# Tuning a minibinder against an AsnC-type HTH protein

The target, an HTH asnC-type domain-containing protein from Actinomycetes: MENGRLANTELADLVGLSPSPCLRRVRQLESSGVITGYHAAADPTAIGRGFHVLLHVEMAAQDKGTIEAFEAAVTELDEVVHCLRLFGQPDYLLWVAVPDLQTYERFYMAELTGLPGVARTNSQFTMKTIKSTPGLPIPSP

The starting 82-residue minibinder: DNPFFIIEAKDEDGNPFIAIAQGNRVRIFIPHDGILYEVAVYDADTDKFTAADYKYDGYYYKLSDLSDDKLEVAKIAYELNQ

A model of the two together, with the target as the first chain:
């Protein structure tokens, strides 16, 4: 239940409800180690950090000092699983993983509002639940 | 709305990358100093896989590293997000 590695064949089985060359290719990539994990909208009952947010961040300035201060501050936040620098807009996506919406709201107010150099943010919450119990679907595999 | 799907993967040399599928595009990111940088985008509408030319004060990514593995993972991420 902890990460995409344990759910690898679950996703392949969901795709395999419609058998296709894609399914065979997914299994090849998993067995060779190319694909190491999957992440999609998660069941809120998943243990730990099943509530995921893509926080869109627009920076007020693009100078080196501002960027370095922002990235350094973000890197210290455990709830931010990845900080993704985009070529275009927005400037960053922060992949935030927390237990639930209430925890996200507290984390946002306590930590994210204080990030240096931020002009605007927009939270994109997960919209689609692909699986409610990720540790279960591959009992048949 | 605009669901997303993320695949974590490694290329032939064992270097990690992430594919994020959203809408008709899949963005590819590689790690550098604790940050993931967008280095390529797959556009499913045109079937084009193009380098994102990243420029940031002395940082430079080799755009010729548009590997078949990244393209294949991008296509899979797009299909799984449908």
């Amino acid at each position: 239940m902890e990460n995409g590695r344990l759910a690898n064949t679950e996703l392949a089985d969901l795709v395999g409800l419609s058998p296709s060359p894609c399914l065979r290719r997914v299994r090849q990539l998993e067995s060779s180690g190319v694909i190491t994990g999957y992440h999609a909208a998660a069941d809120p009952t998943a243990i730990g950090r099943g509530f995921h947010v893509l926080l869109h961040v627009e920076m007020a300035a693009q100078d080196k000092g501002t960027i370095e201060a922002f990235e350094a501050a973000v890197t210290e936040l455990d709830e931010v699983v990845h900080c993704l620098r985009l070529f275009g807009q927005p400037d960053y996506l922060l992949w935030v993983a927390v237990p639930d919406l209430q925890t996200y709201e507290r984390f946002y107010m306590a930590e994210l509002t204080g990030l240096p150099g931020v002009a605007r943010t927009n939270s994109q919450f997960t919209m689609k639940t692909i699986k409610s119990t990720p540790g279960l679907p591959i009992p048949s595999p | 709305d605009n669901p997303f799907f993320i695949i974590e993967a490694k290329d032939e040399d064992g270097n990690p990358f992430i594919a994020i599928a959203q809408g008709n595009r899949v963005r590819i990111f590689i790690p550098h100093d604790g940050i993931l940088y967008e280095v390529a985008v797959y556009d499913a509408d045109t079937d084009k896989f193009t380098a994102a030319d990243y420029k940031y004060d002395g940082y430079y990514y080799k755009l010729s590293d548009l590997s078949d593995d990244k393209l294949e993972v991008a296509k899979i991420a797009y299909e799984l997000n449908q």

The site spanned the target's strands, including H82 to R85, the adjoining loop at L86 and F87, the stretch from Q124 to I130, and a helix bearing C22, R25 and V26. All structures and binding changes here were predicted by a computational model, not observed in an experiment.

Every swap was in the binder. Each mutant was built on the running best and compared with it, beginning with the starting design, which had no reliable pose on the target.

## The binder's strands

Mutant 1 combined D1I at the N-terminus with F5S in strand 1, neither position having defined contacts. Computed binding went down. There was still no dependable pose to explain why.

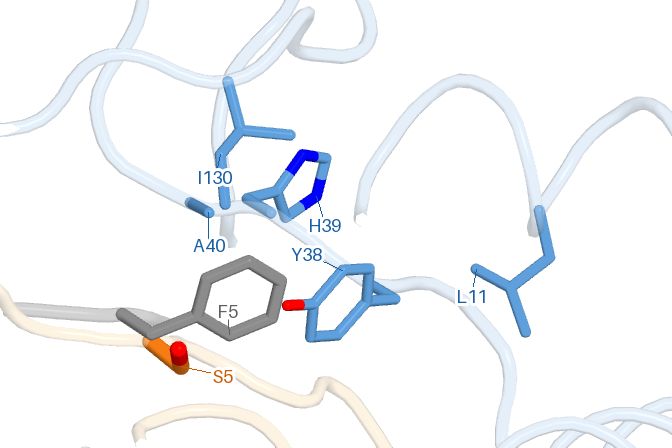
F5S near target L11, Y38, H39, A40 and I130, with the old side chain gray, the new one orange and target residues blue. Each close-up shows one of several predicted models, with close polar atoms joined by dashes; the text goes by what most predictions agree on, which may be fewer bonds.

Mutant 2 paired K10H in strand 1 with F29V in strand 3, again without known contacts. The pair was predicted to impair binding. The binder's placement stayed uncertain, as did the cause.

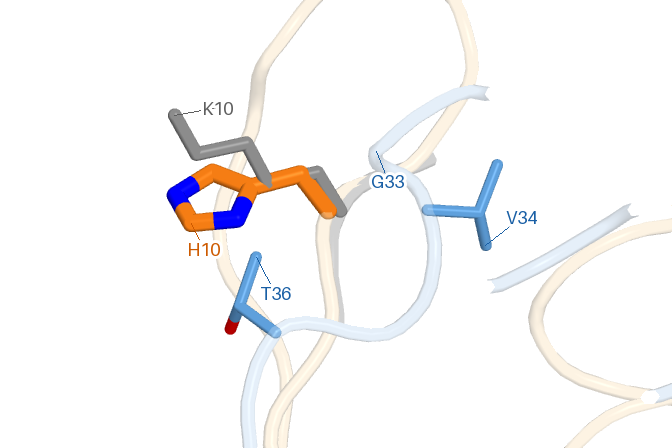
K10H near target G33, V34 and T36, with the old binder overlaid on the new pose.

Mutant 3 made one swap in strand 5, Y54I, where the tyrosine had no assignable partner. Computed binding went up, and this became the running best. The binder now had a credible pose, with I54 against target F87. A compact, nonpolar side chain probably suited that ring better than tyrosine did.

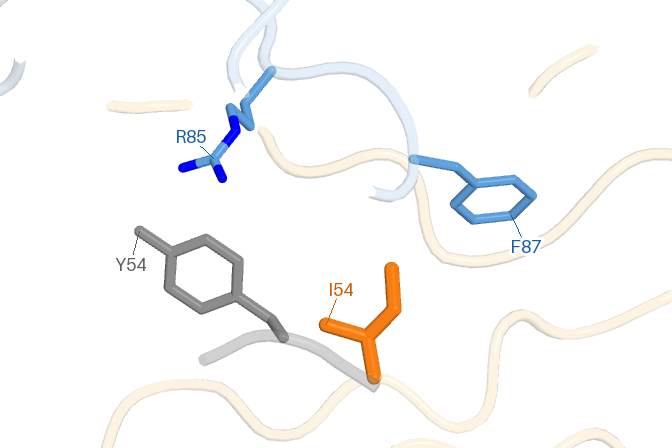
Y54I beside target R85 and F87.

Mutant 4 carried A52M in strand 5, where alanine touched target F87, and Y78L in the helix, where tyrosine had no lasting target contact. Computed binding fell sharply, and the pose became unreliable. Y78 may have supported the binder's own fold, but the swaps were not tested separately.

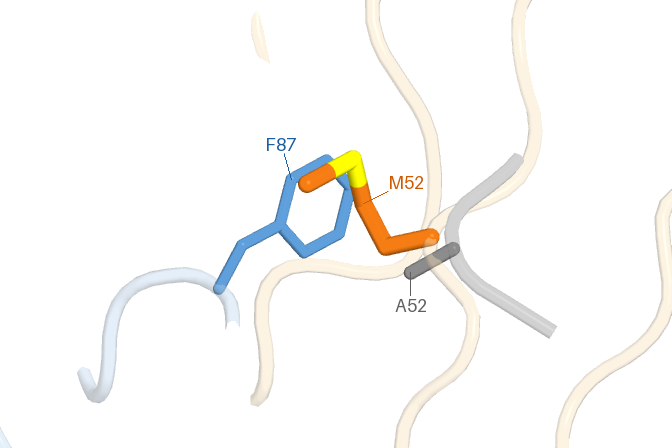
A52M beside target F87, overlaid on the earlier pose.

## The strand pairing and the binder's helix

Mutant 5 introduced L36G in strand 4 and L80F in the helix. L36 had rested on target H82 and L84 while forming backbone hydrogen bonds with C83 and R85, and L80 had touched target Y38. The pair was predicted to improve binding greatly, and both were kept.

G36 preserved the backbone bonds, so the strand pairing needed no side chain there. F80 lay against target C22, V26 and I130, a hydrophobic patch that plausibly suited a broad ring. Binder P3 and I6 also gained contacts with target T126 and M127, respectively.

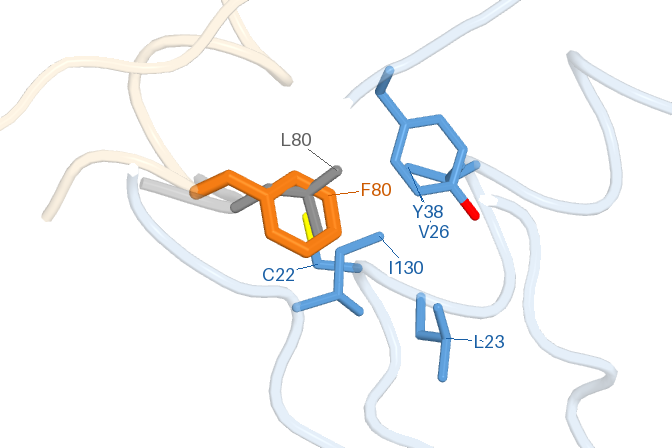
L80F among target C22, L23, V26, Y38 and I130.

Mutant 6, N81H, changed a helix residue that only grazed target K128. Computed binding dropped steeply. H81 made a hydrogen bond to K128 through its backbone, and the helix gained contacts with target V15 and L17. However, binder F5, I20 and E38 lost their packing against target K128, L54 and F87, respectively. The binder apparently shifted, giving up more than the new bond was worth.

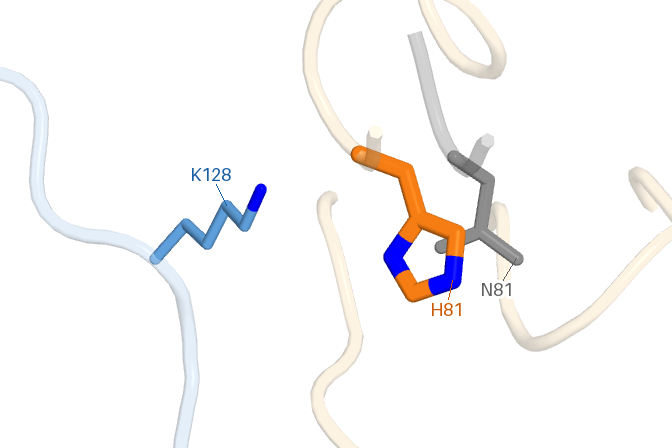
N81H beside target K128.

## The target's sheet and F87 loop

Mutant 7 was E8V in strand 1. The glutamate had hydrogen-bonded to target H82, leaned on G37 and W95, and made backbone bonds with T36 and G37. The swap was predicted to impair binding severely, leaving no trustworthy pose. Valine probably lacked the reach and polarity to engage target H82.

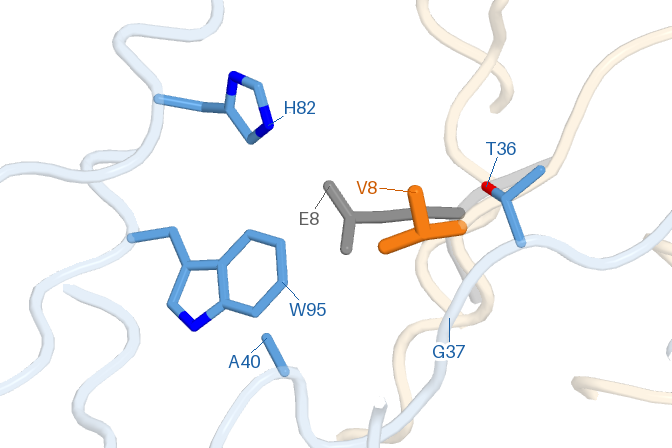
E8V on the earlier pose, near target T36, G37, H82 and W95.

Mutant 8 combined D11W in strand 1, E38Q in strand 4 and A52M in strand 5. D11 had no stable partner, and A52 touched target F87. E38 paired with the backbone of target R85, lay against L86 and F87, and hydrogen-bonded to the F87 backbone. Computed binding rose, and all three swaps joined the running best.

W11 only brushed target V34, Q38 retained the glutamate's contacts, and M52 stayed on target F87. Binder I20 gained target L84, while F5, I6 and E8 gave up some contacts. No single swap could be credited, but methionine at 52 was evidently tolerable here, suggesting that mutant 4 suffered from Y78L or its different background.

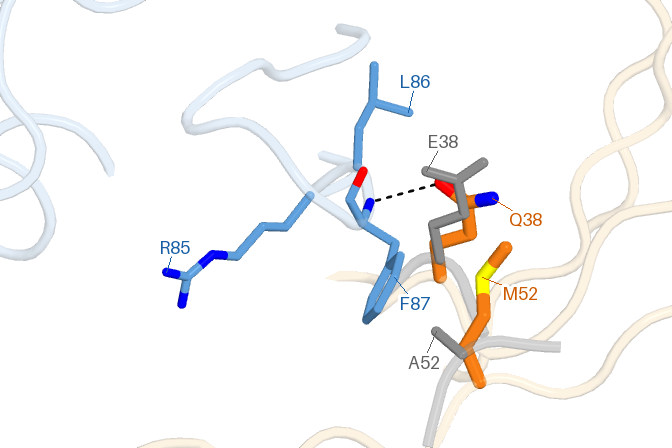
E38Q and A52M beside target R85, L86 and F87.

Mutant 9 joined Q38L, at that same loop contact, with Y56D in strand 5. Y56 had rested on target I67 and R85 and hydrogen-bonded to E71. Computed binding went far down, and the pose was lost. Either swap could have been responsible: leucine has no side-chain hydrogen bonding, and aspartate replaced a ring with a negative charge near target E71.

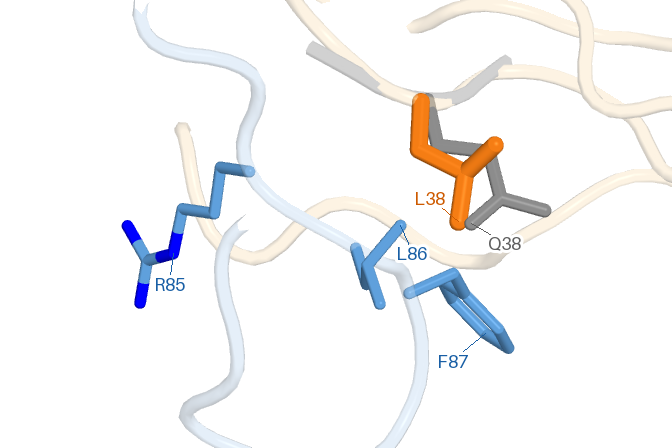
Q38L on the earlier pose, beside target R85, L86 and F87.

Mutant 10 carried E8W, I35V and the reversion Q38E. E8 had contacted target H82 and W95, I35 in strand 4 had touched target E71 and C83, and Q38 had held target R85 to F87. The trio was predicted to impair binding heavily and gave no clear pose. Glutamate at 38 had served in earlier running bests, so suspicion fell on the bulky tryptophan or the shorter valine.

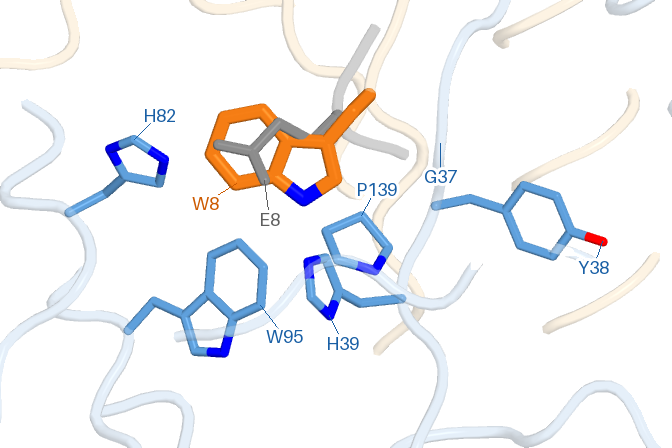
E8W on the earlier pose, among target G37, Y38, H39, H82 and W95.

Mutant 11, Q22K, altered a strand 2 residue that sat on target L54 and hydrogen-bonded to Q124. Computed binding plunged, with no reliable pose. Lysine likely brought a charge into a sheltered spot where it could not reproduce the amide's bonding.

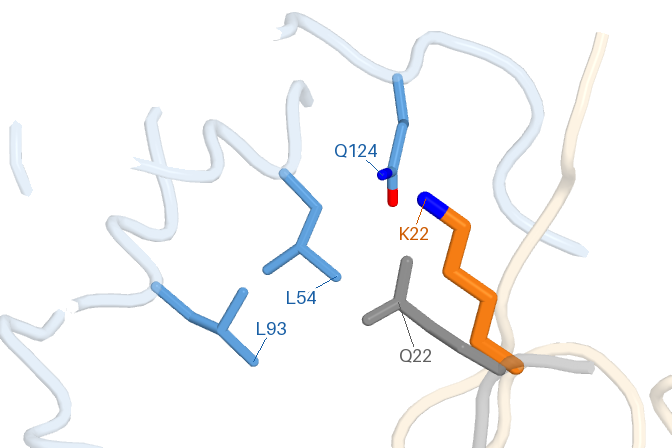
Q22K on the earlier pose, near target L54, L93 and Q124.

## The interface rim and the target's R25 helix

Mutant 12 made G34A in a loop, D53F in strand 5 and Q82E at the C-terminus. The old residues had only glancing contacts: G34 with target T75 and C83, D53 with target F87, and Q82 with target K128. Computed binding fell a long way, and the placement became uncertain. Such light contacts did not explain this, though the loop may have needed glycine's flexibility.

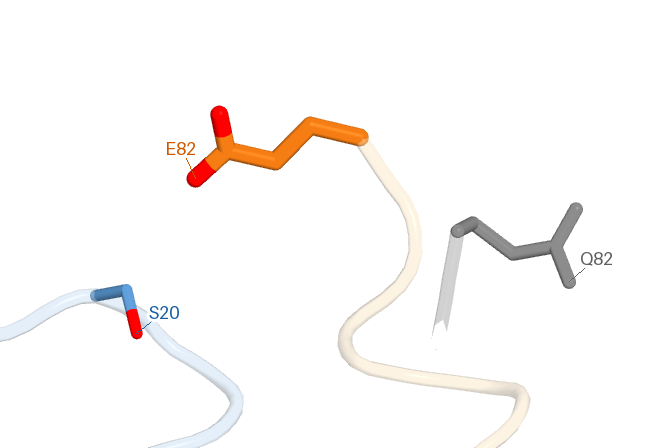
Q82E on the earlier pose, near target S20.

Mutant 13 combined I6S in strand 1 with E72R and N81Q in the helix. I6 had lain on target W95, E72 had formed a salt bridge with target R25 and touched L29, and N81 had skimmed target K128. The set was predicted to impair binding strongly, and no firm pose remained. Lost hydrophobic packing and repulsion between arginines were both plausible causes.

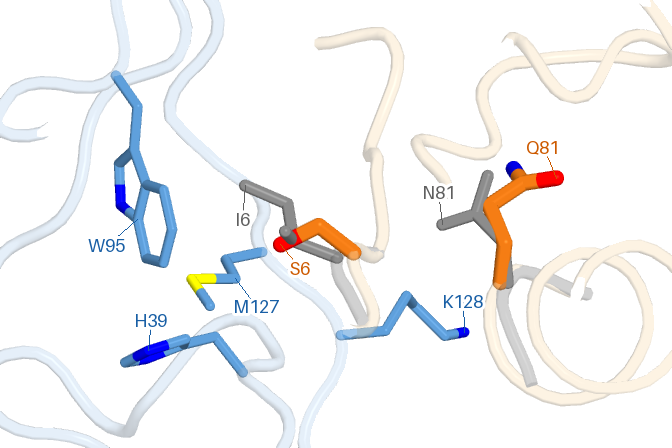
I6S and N81Q on the earlier pose, near target H39, W95, M127 and K128.

## The binder's N-terminal segment and helix tip

Mutant 14 paired F4E in the N-terminal loop with E79D in the helix. F4 had nestled among target V53, L54 and Q124 to M127, with backbone bonds to T126 and K128. E79 had touched target C22 and formed a salt bridge with R25. Computed binding dropped sharply, leaving the pose undefined. Putting a charge into a largely hydrophobic pocket was probably costly, and the shorter aspartate may have contributed.

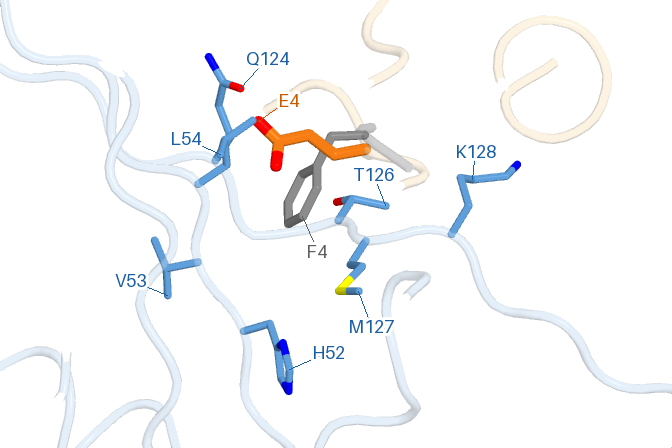
F4E on the earlier pose, among target V53, L54, Q124, T126 and M127.

Mutant 15 put E8V together with A9L in strand 1. E8 had engaged target H82 and W95, while A9 scarcely reached target T36 and G37. The pair was predicted to impair binding greatly, with no convincing pose. This echoed E8V alone, so the leucine's own effect stayed unknown.

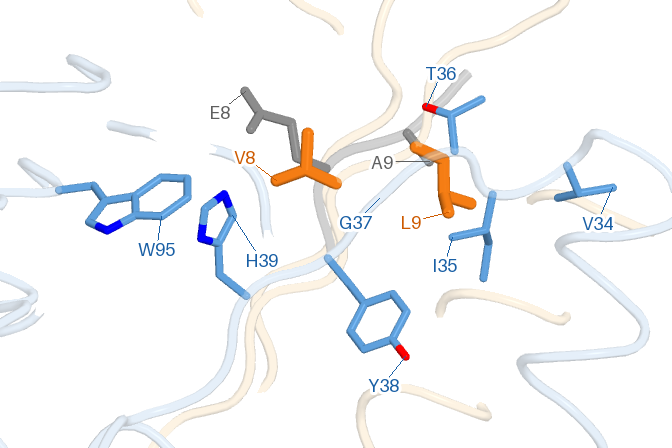
E8V and A9L on the earlier pose, near target T36, G37, Y38 and W95.

Mutant 16 was the reversion F80L, removing the helix's ring from target C22, V26 and I130. Computed binding went down. L80 settled on target L11 and V15 instead, and contacts shifted elsewhere, with binder F5 regaining target Y38 and binder I20 losing target L84. This single swap supported a role for F80, probably in filling its patch, without settling what L36G had added.

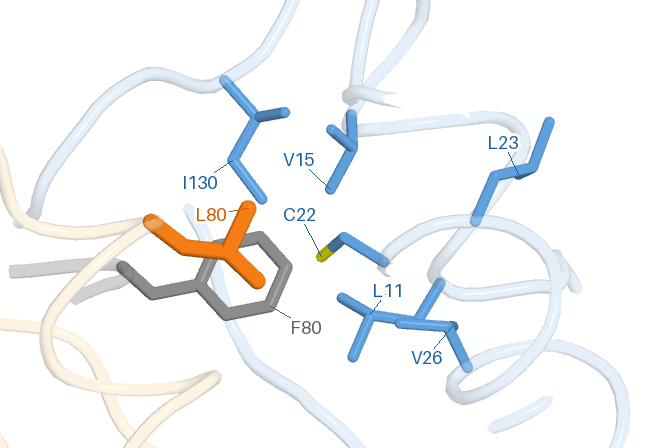
F80L among target L11, V15, C22, V26 and I130.

## The whole interface

The best design overall was mutant 8, carrying D11W, L36G, E38Q, A52M, Y54I and L80F. Its modelled interface was confident, and its computed binding was far above that of the start.

Its sequence: DNPFFIIEAKWEDGNPFIAIAQGNRVRIFIPHDGIGYQVAVYDADTDKFTAMDIKYDGYYYKLSDLSDDKLEVAKIAYEFNQ

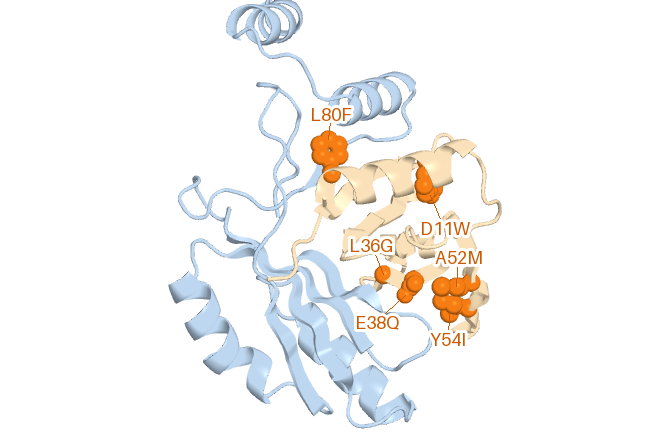
The whole complex, with the target pale blue, the binder pale orange and side chains that differ from the start as orange spheres.

The predictions favored a binder that paired its backbone at 36 and 38 with target C83 and R85, then added hydrophobic packing. That meant aromatic rings at binder 4 and 80, and isoleucine at 54 against target F87. Binder I6 and Y56 also contributed contacts, although, like F4, they were only changed alongside other residues.

The favored polar contacts were binder E8 to target H82, a neutral amide at binder 22 to target Q124 and, less certainly, glutamates at binder 72 and 79 facing target R25. The predictions argued against hydrophobic replacements at binder 8, lysine at 22 and histidine at 81. More tentatively, they also disfavored a charge at binder 4 and like charges opposite target R25 or E71.